# Side-chain swaps in a minibinder against a four-helix bundle copper-binding protein

The starting design was a helical minibinder of 67 residues, modelled with its first and third helices lying against a four-helix bundle copper-binding protein from Paraburkholderia.

Target sequence: MNDADRCIEALDKCARACENCASACIAEGALPEMEKCIRLDLDCASLCRFTSAALARDTEFMRDFCDLCARICDSCADECGRHPPAHCQACSDACRACAEACRAL

Starting binder: MNKFIENIFSGMRSAALEMGSKEEFKEYLEDLIKQTKNEDEKAILKILKDFFLANFDEYKEIKKLLS

This is the structural model for those sequences.
Amino acid sequence: MNDADRCIEALDKCARACENCASACIAEGALPEMEKCIRLDLDCASLCRFTSAALARDTEFMRDFCDLCARICDSCADECGRHPPAHCQACSDACRACAEACRAL
Amino acid sequence: MNKFIENIFSGMRSAALEMGSKEEFKEYLEDLIKQTKNEDEKAILKILKDFFLANFDEYKEIKKLLS
């Protein structure tokens, strides 16, 4: 498995974790203190899915989009890591791993 | 190039959240692309256009849920 395949795997796992976290936060009432977390989860999930597909297609400017994705994933990880629920912590961990994989590529 | 992409991503996200219709948003993106002369920047804008058009309904749902 090459570095691009590893990055795609991390991106896909991160997107799933962020979707699960956003869904769980909404199901718990979309509390005001979770608003930023929900927003970042959905931004990160969408961008991770986009970047995964772009890497699979070997899209032009791939490095630039990976760099953007790493920044968004770090922001999401910082925010989600502030919140106790298990789904927030799992999302934070997945986002950190994804950001690291994107920077390593 | 990284600063250009970051600025455009932020701007397009804000526009997607604020504009009332997907058609209005699409016209905004197409006009921005038409006004852009640098070929690399134009190519990036087209990629981001596809991203934000594909996700426009999701951004409207986010705004609705968080209102």
């Amino acid at each position: 498995m090459n570095d691009a395949d590893r990055c795609i795997e991390a991106l896909d796992k991160c997107a799933r974790a962020c979707e699960n976290c956003a869904s769980a936060c909404i199901a718990e009432g979309a509390l005001p203190e979770m608003e930023k977390c929900i927003r970042l989860d959905l931004d990160c999930a969408s961008l991770c899915r986009f970047t995964s597909a772009a890497l699979a297609r070997d899209t032009e400017f791939m490095r630039d989009f990976c760099d953007l994705c790493a920044r968004i994933c770090d922001s999401c990880a910082d925010e989600c890591g502030r919140h106790p629920p298990a789904h927030c912590q799992a999302c934070s961990d997945a986002c950190r791993a994804c950001a690291e994989a994107c920077r390593a590529l | 190039m990284n600063k250009f992409i970051e600025n455009i991503f932020s701007g397009m996200r804000s526009a997607a959240l604020e504009m009332g219709s997907k058609e209005e948003f699409k016209e905004y993106l197409e006009d921005l692309i038409k006004q852009t002369k640098n070929e690399d920047e134009k190519a990036i804008l087209k990629i981001l256009k596809d991203f934000f058009l594909a996700n426009f309904d999701e951004y409207k749902e986010i705004k609705k849920l968080l209102s």

On the binder's first helix, Ile5 and Phe9 covered a hydrophobic patch around target Leu68, while Glu6 and Arg13 formed salt bridges to target Arg71 and Asp43, respectively. The long third helix began over the target's Phe61, Phe65 and Phe50, passed its polar Ser46 and Arg49, and ended near its Ile26 and Ile38.

All structures and effects on binding described here came from calculation rather than experiment. Each design was made from, and compared with, the best one so far, called the reference.

## Design 1: Met1→Gln

Met1→Gln was predicted to leave binding about the same. Methionine, at the binder's N-terminus, had rested against target Asp64, which glutamine only grazed. That contact apparently contributed little, and the starting design remained the reference.

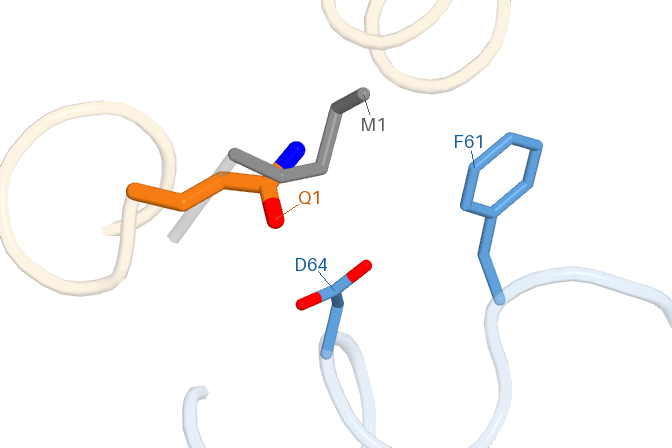
Met1→Gln beside target Phe61 and Asp64, with the old side chain gray, the new one orange and target residues blue. Only one of the repeated predictions is pictured each time, with dashes for its possible hydrogen bonds; the text follows the consensus of the predictions, so the two can differ.

## Design 2: Glu6→Gln/Asn55→Thr

The pair Glu6→Gln/Asn55→Thr was expected to reduce affinity and was dropped. Binder Glu6 had formed a salt bridge with target Arg71, while Asn55 brushed target Ser46 and Arg49. The variant could not be placed reliably. Glutamine lacks the charge for that bridge, a plausible cost, but β-branched threonine may also have strained the third helix.

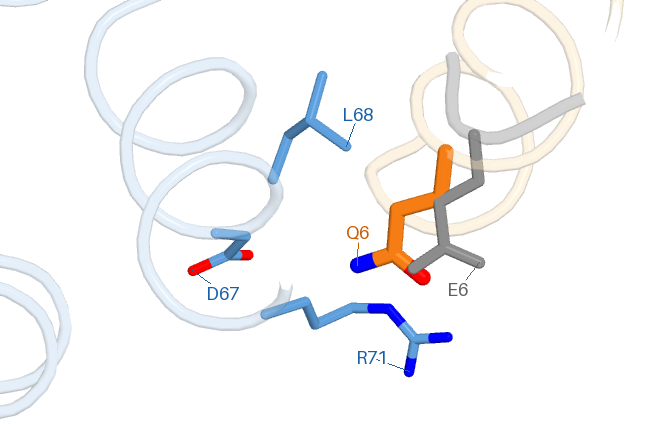
Glu6→Gln with target Asp67, Leu68 and Arg71.

## Design 3: Glu58→Leu/Leu65→Tyr

Glu58→Leu/Leu65→Tyr was predicted to diminish binding, so the reference stood. On the third helix, Glu58 had paired with target Arg49 despite lying near the like-charged target Glu19, and Leu65 had touched target Ile26. With no trustworthy model of the variant, the lost salt bridge and the bulkier tyrosine both remained possible causes.

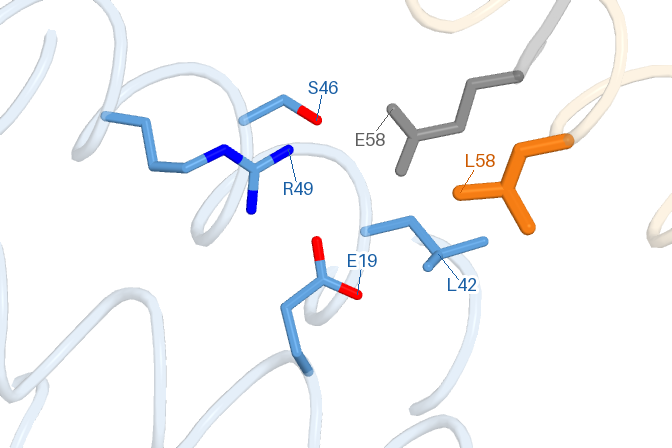
Glu58→Leu among target Glu19, Leu42, Ser46 and Arg49.

## Design 4: Phe51→Leu/Glu58→Met

Lower affinity was expected from Phe51→Leu/Glu58→Met, which was not kept. Midway along the third helix, the Phe51 ring had covered target Ser46, Leu47 and Phe50. The new arrangement was uncertain, but leucine offers less surface than a ring, and methionine cannot form a salt bridge with target Arg49. Either could have mattered.

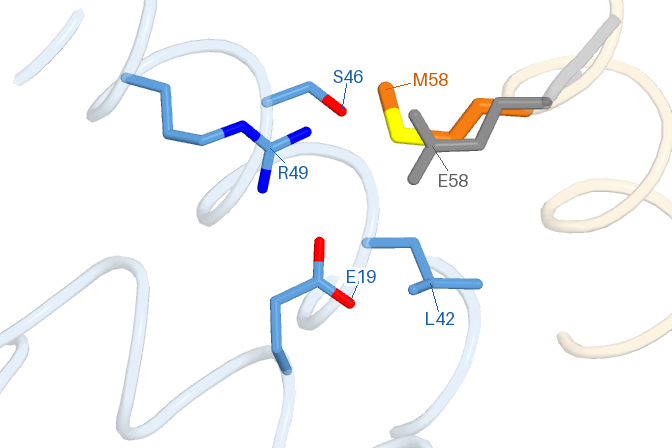
Glu58→Met, laid onto the earlier design's pose, with target Glu19, Leu42, Ser46 and Arg49.

## Design 5: Leu66→Phe

Leu66→Phe was predicted to boost binding. Near the binder's C-terminus, leucine had lain against target Glu35, Ile38 and Arg39. Phenylalanine kept the first two and reached target Ala30, while binder Ile62 took over the contact with Arg39. The broader ring probably covered this end of the site more fully. This design became the reference.

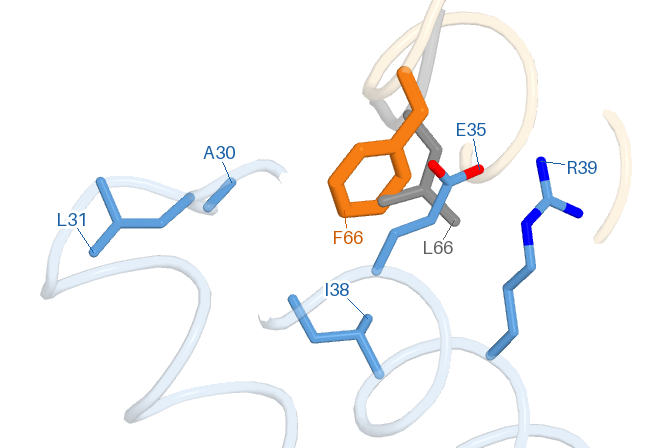
Leu66→Phe with target Ala30, Leu31, Glu35, Ile38 and Arg39.

## Design 6: Phe9→Leu/Ala43→Ile

Together, Phe9→Leu/Ala43→Ile were expected to reduce affinity sharply, and neither was retained. Binder Phe9 had sat against target Leu68 and Ile72, and binder Ala43 against target Phe61. No dependable complex emerged. Leucine may have underfilled the first patch, or isoleucine may have crowded a spot suited to alanine.

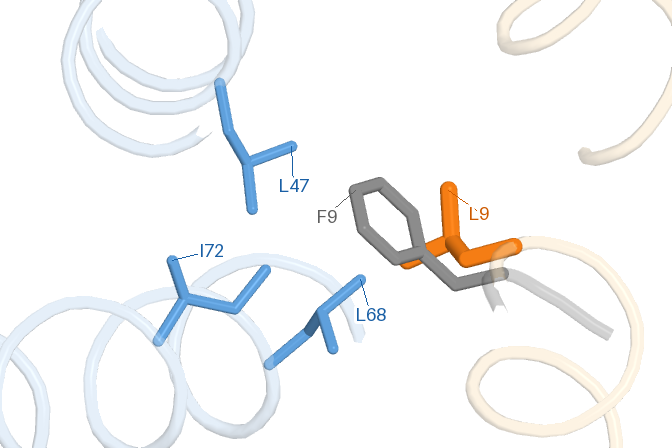
Phe9→Leu facing target Leu47, Leu68 and Ile72.

## Design 7: Phe51→Val

Phe51→Val was predicted to diminish binding and was set aside. Valine still touched target Phe50 but fell short of target Ser46 and Leu47. Elsewhere, binder Phe9 and Phe66 gained contacts, and binder Arg13 came near the like-charged target Arg39. The result suggested that position 51 needed the reach of a large side chain.

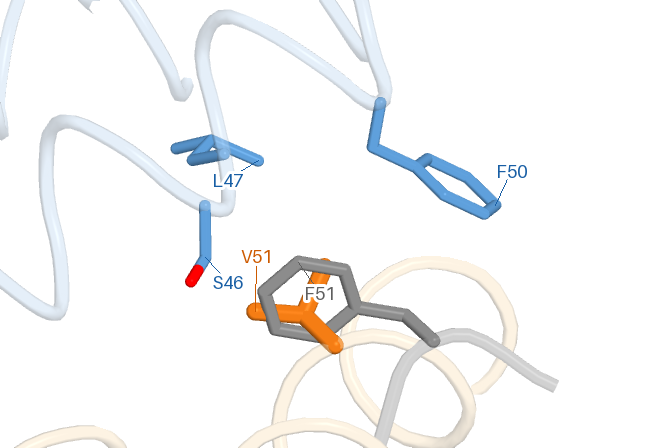
Phe51→Val with target Ser46, Leu47 and Phe50.

## Design 8: Ile5→Leu/Ile47→Leu

The double swap Ile5→Leu/Ile47→Leu was expected to enhance affinity. On the first helix, Leu5 kept target Asp64 and Leu68 and added target Phe65. On the third, the new Leu47 stayed on target Phe65 but let go of target Phe50.

Leucine has the same volume as isoleucine, but branches farther from the backbone and generally suits helices better. Either property might have helped, at either position. Both swaps were carried forward.

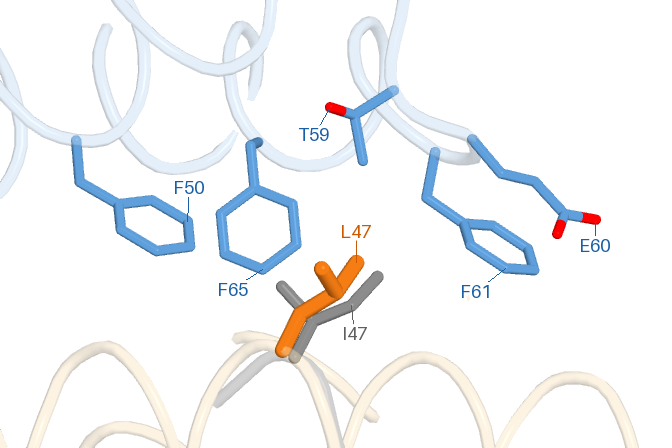
Ile47→Leu with target Phe50, Thr59, Glu60, Phe61 and Phe65.

## Design 9: Glu6→Lys/Phe66→Val

Glu6→Lys/Phe66→Val was predicted to diminish binding greatly and was discarded. No reliable placement was found. Lysine put a positive charge where glutamate had paired with target Arg71, and valine removed the ring that had spanned target Ala30, Glu35 and Ile38. Repulsion and lost packing were both plausible causes.

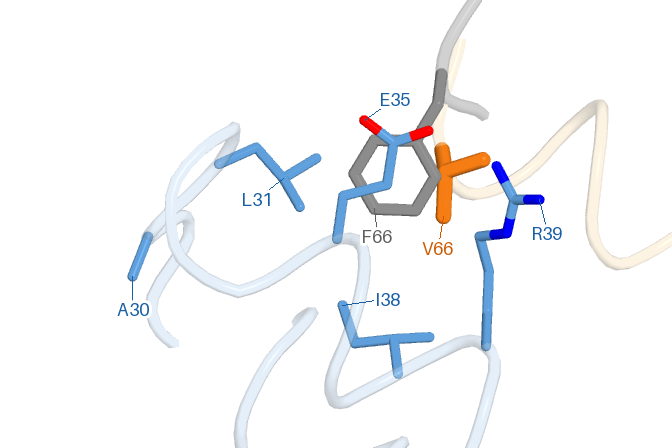
Phe66→Val near target Ala30, Leu31, Glu35, Ile38 and Arg39.

## Design 10: Leu47→Phe

A large reduction in affinity was expected from Leu47→Phe, so leucine stayed. The ring kept target Phe65 and added target Phe50. Binder Phe9 and Asn55 also gained contacts, although binder Asn2 lost its hydrogen bond to target Asp67. These changes did not explain so large a setback, a reminder that more contact need not mean a better fit.

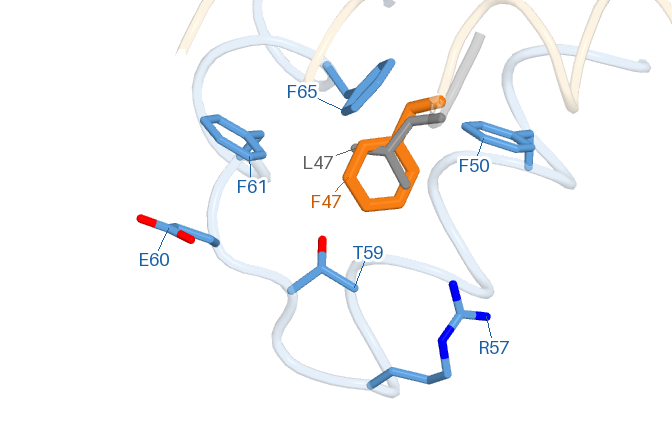
Leu47→Phe with target Phe50, Arg57, Thr59, Glu60, Phe61 and Phe65.

## Design 11: Ile44→Val/Phe66→His

Ile44→Val/Phe66→His was predicted to diminish binding severely and went no further. Binder Ile44 had leaned on target Phe61, and Phe66 on the patch around target Ile38. The variant's position was unresolved, but shorter valine and more polar histidine could each have weakened hydrophobic packing, at opposite ends of the third helix.

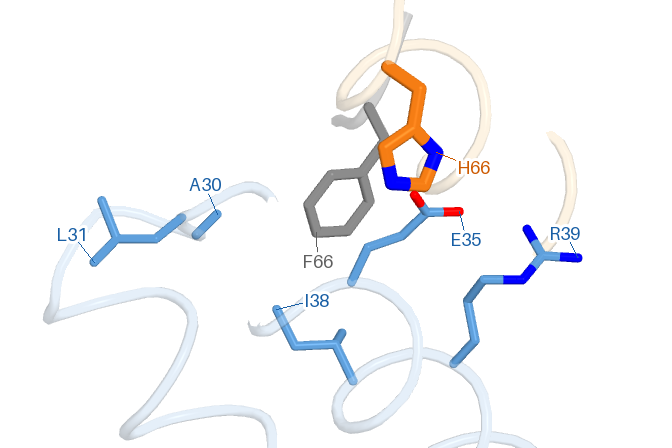
Phe66→His beside target Ala30, Leu31, Glu35, Ile38 and Arg39.

## Design 12: Asn55→His

The swap Asn55→His was expected to reduce affinity, leaving the reference unchanged. Asparagine had only skimmed target Ser46 and Arg49, whereas histidine pressed against Ser46, and binder Phe9 gained target Ile72. The contacts gave no clear reason for the loss.

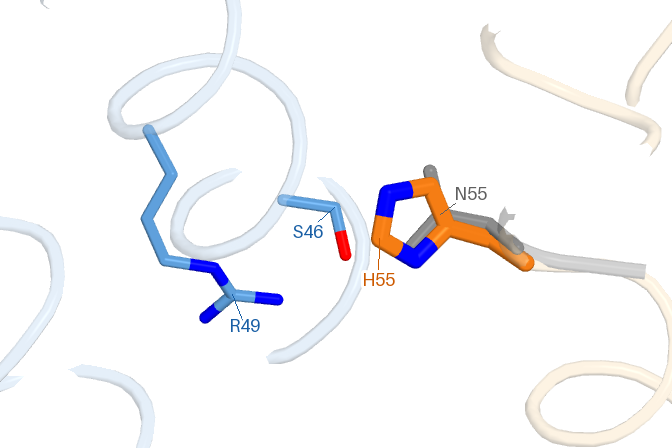
Asn55→His with target Ser46 and Arg49.

## Design 13: Asn55→Ser/Leu65→Ala

With Asn55→Ser/Leu65→Ala, binding was predicted to diminish steeply, and the pair was rejected. Ser55 made no lasting contact with the target. Binder Leu65 had covered target Ile26 and Ala30, but alanine scarcely reached Ala30. Packing shifted elsewhere too, with binder Ile62 leaving target Arg39. Uncovering Ile26 was a likely cost, though the serine could have shared the blame.

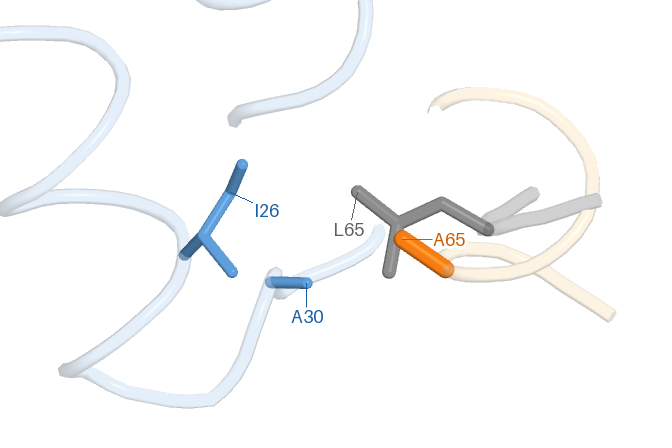
Leu65→Ala opposite target Ile26 and Ala30.

## Design 14: Leu5→Tyr/Leu65→Gly

Leu5→Tyr/Leu65→Gly was expected to reduce affinity greatly, so both leucines remained. The complex could not be modelled with confidence. Tyrosine may have been too bulky for leucine's place against target Asp64, Phe65 and Leu68. Glycine, which tends to loosen helices, left no side chain for target Ile26 and Ala30.

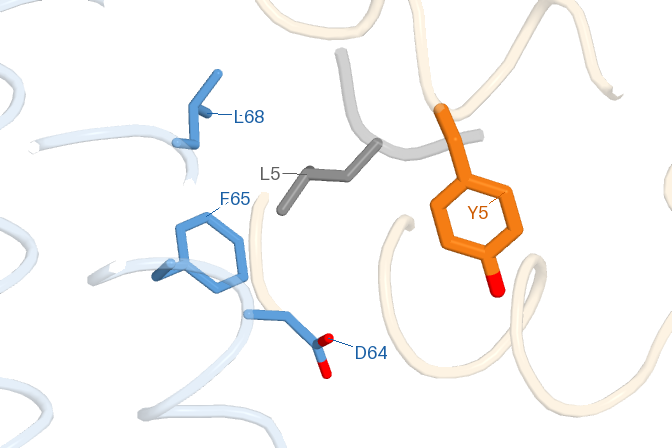
Leu5→Tyr, laid onto the earlier design's pose, with target Asp64, Phe65 and Leu68.

## Design 15: Phe66→Pro

Strongly diminished binding was predicted for Phe66→Pro, which was not adopted. The variant had no convincing placement. Proline removed the ring that had met target Ala30, Glu35 and Ile38 and, lacking a backbone amide hydrogen, may also have disturbed the helix's last turn.

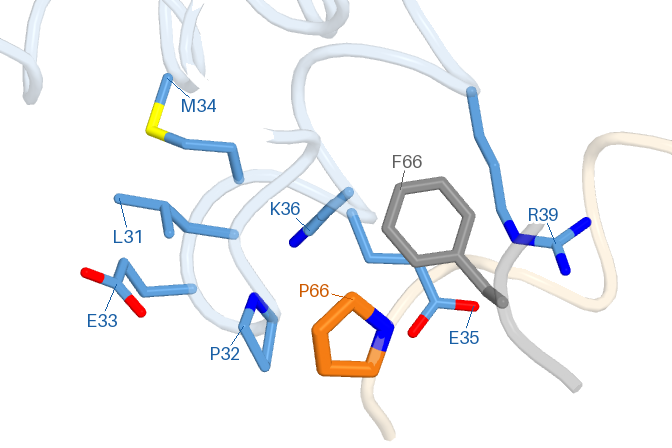
Phe66→Pro, laid onto the earlier design's pose, with target Leu31, Pro32, Glu35 and Arg39 among the residues drawn.

## Design 16: Met1→Gln/Ile62→Phe

Met1→Gln/Ile62→Phe was predicted to boost binding and became the reference. Binder Ile62 had touched target Arg39 and Leu42, and phenylalanine extended that footprint to target Glu35 and Ile38. Gln1 gave up methionine's contact with target Asp64. Along the first helix, Phe9 and Arg13 gained packing, while Asn2 lost its hydrogen bond to target Asp67 and Leu5 lost target Phe65.

Since Met1→Gln alone had made little difference earlier, Phe62 was the likelier source of the gain. A ring can lie against the carbon stems of charged side chains as well as against hydrophobic ones.

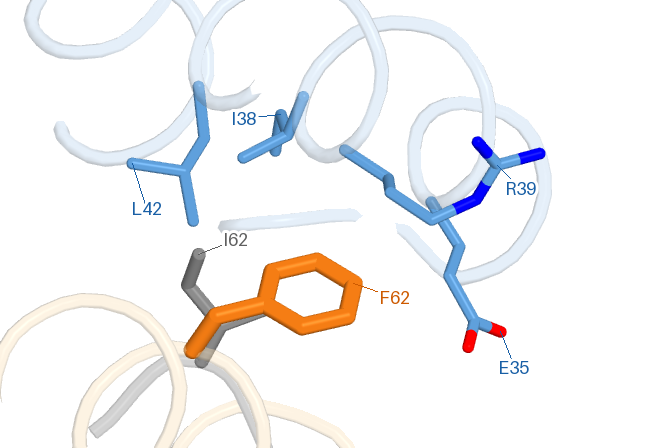
Ile62→Phe with target Glu35, Ile38, Arg39 and Leu42.

## Design 17: Asn2→Ser

Asn2→Ser was expected to enhance affinity and was carried forward. In the reference, asparagine had rested on target Arg71, whereas serine met both Arg71 and target Asp67. The smaller residue may have fitted more closely. Serine also often stabilizes the start of a helix, though the contacts did not establish that role here.

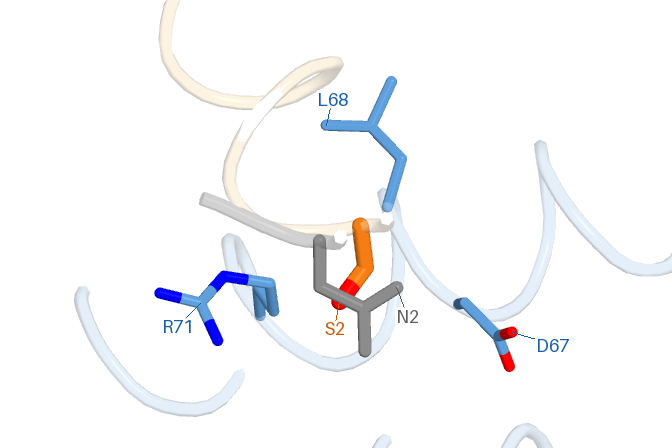
Asn2→Ser next to target Asp67, Leu68 and Arg71.

## Design 18: Ser14→Asp/Phe25→Leu

Predicted binding was essentially unchanged by Ser14→Asp/Phe25→Leu, and the reference was kept. Neither position, on the binder's first and second helices respectively, steadily touched the target before or after, which probably explained the lack of effect.

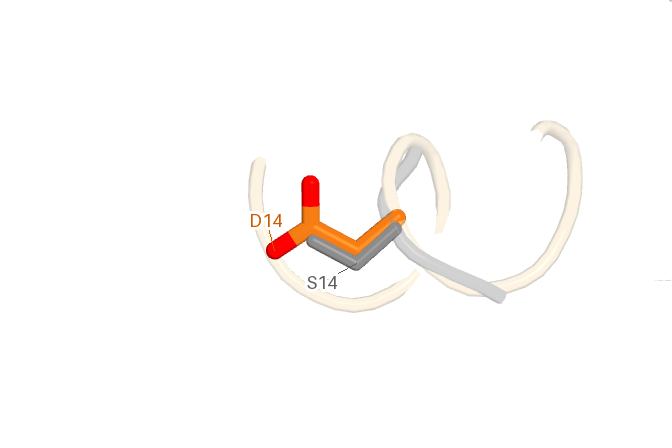
Ser14→Asp, with no target residue close enough to be drawn.

## Design 19: Phe51→Ala

Phe51→Ala was expected to reduce affinity drastically and was not kept. Alanine retained target Ser46 but lost target Leu47 and Phe50. First-helix contacts also rearranged, with binder Ser2, Glu6 and Phe9 losing packing against target Asp67, Arg71 and Leu68, respectively. As with valine, a smaller side chain seemed unable to fill the ring's central place.

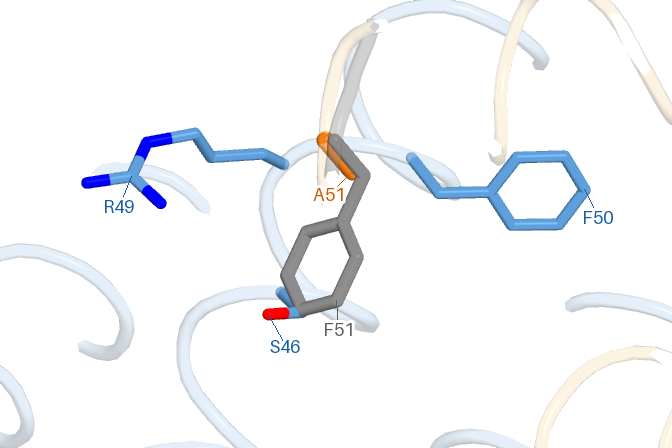
Phe51→Ala, with the old binder laid onto the new pose, beside target Ser46, Arg49 and Phe50.

## The resulting binder

Design 17 was the best overall and was predicted to bind far better than the start. It carried Met1→Gln/Asn2→Ser/Ile5→Leu/Ile47→Leu/Ile62→Phe/Leu66→Phe.

Final binder: QSKFLENIFSGMRSAALEMGSKEEFKEYLEDLIKQTKNEDEKAILKLLKDFFLANFDEYKEFKKLFS

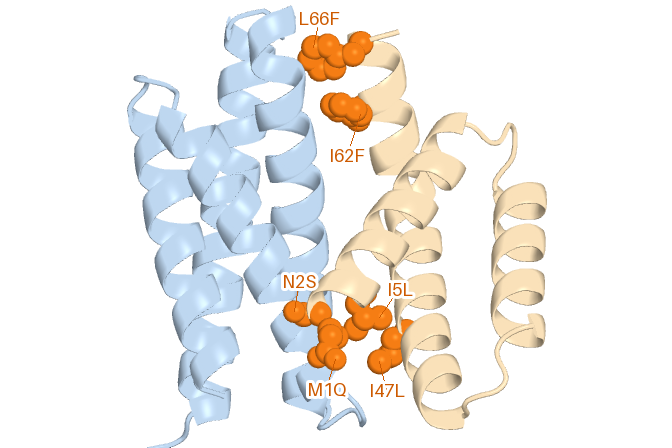
The final complex, with the target pale blue, the binder pale orange and the side chains that differ from the start as orange spheres.

## What this target wants from a binder

The predictions favored a long hydrophobic face on the binder's third helix: phenylalanine at 51 over target Leu47 and Phe50, and phenylalanines at 62 and 66 around target Ile38. Leucines at binder positions 5 and 47 were favored as a pair, as was a small serine at 2. Binder Phe9, Ala43, Ile44 and Leu65 also appeared worth keeping, although they were only changed alongside other swaps.

Around this face, the best model kept complementary charges, pairing binder Glu6, Arg13 and Glu58 with target Arg71, Asp43 and Arg49. Binder Asn55 and Tyr59 added hydrogen bonds to target Ser46 and Asp43.

The predictions disfavored small side chains at binder position 51, proline at 66, histidine at 55 and phenylalanine at 47, along with every pair that removed the negative charge at 6 or 58 or shortened Leu65. Added aromatic bulk was favored only in particular places, at 62 and 66, where a ring could reach more of the target's surface.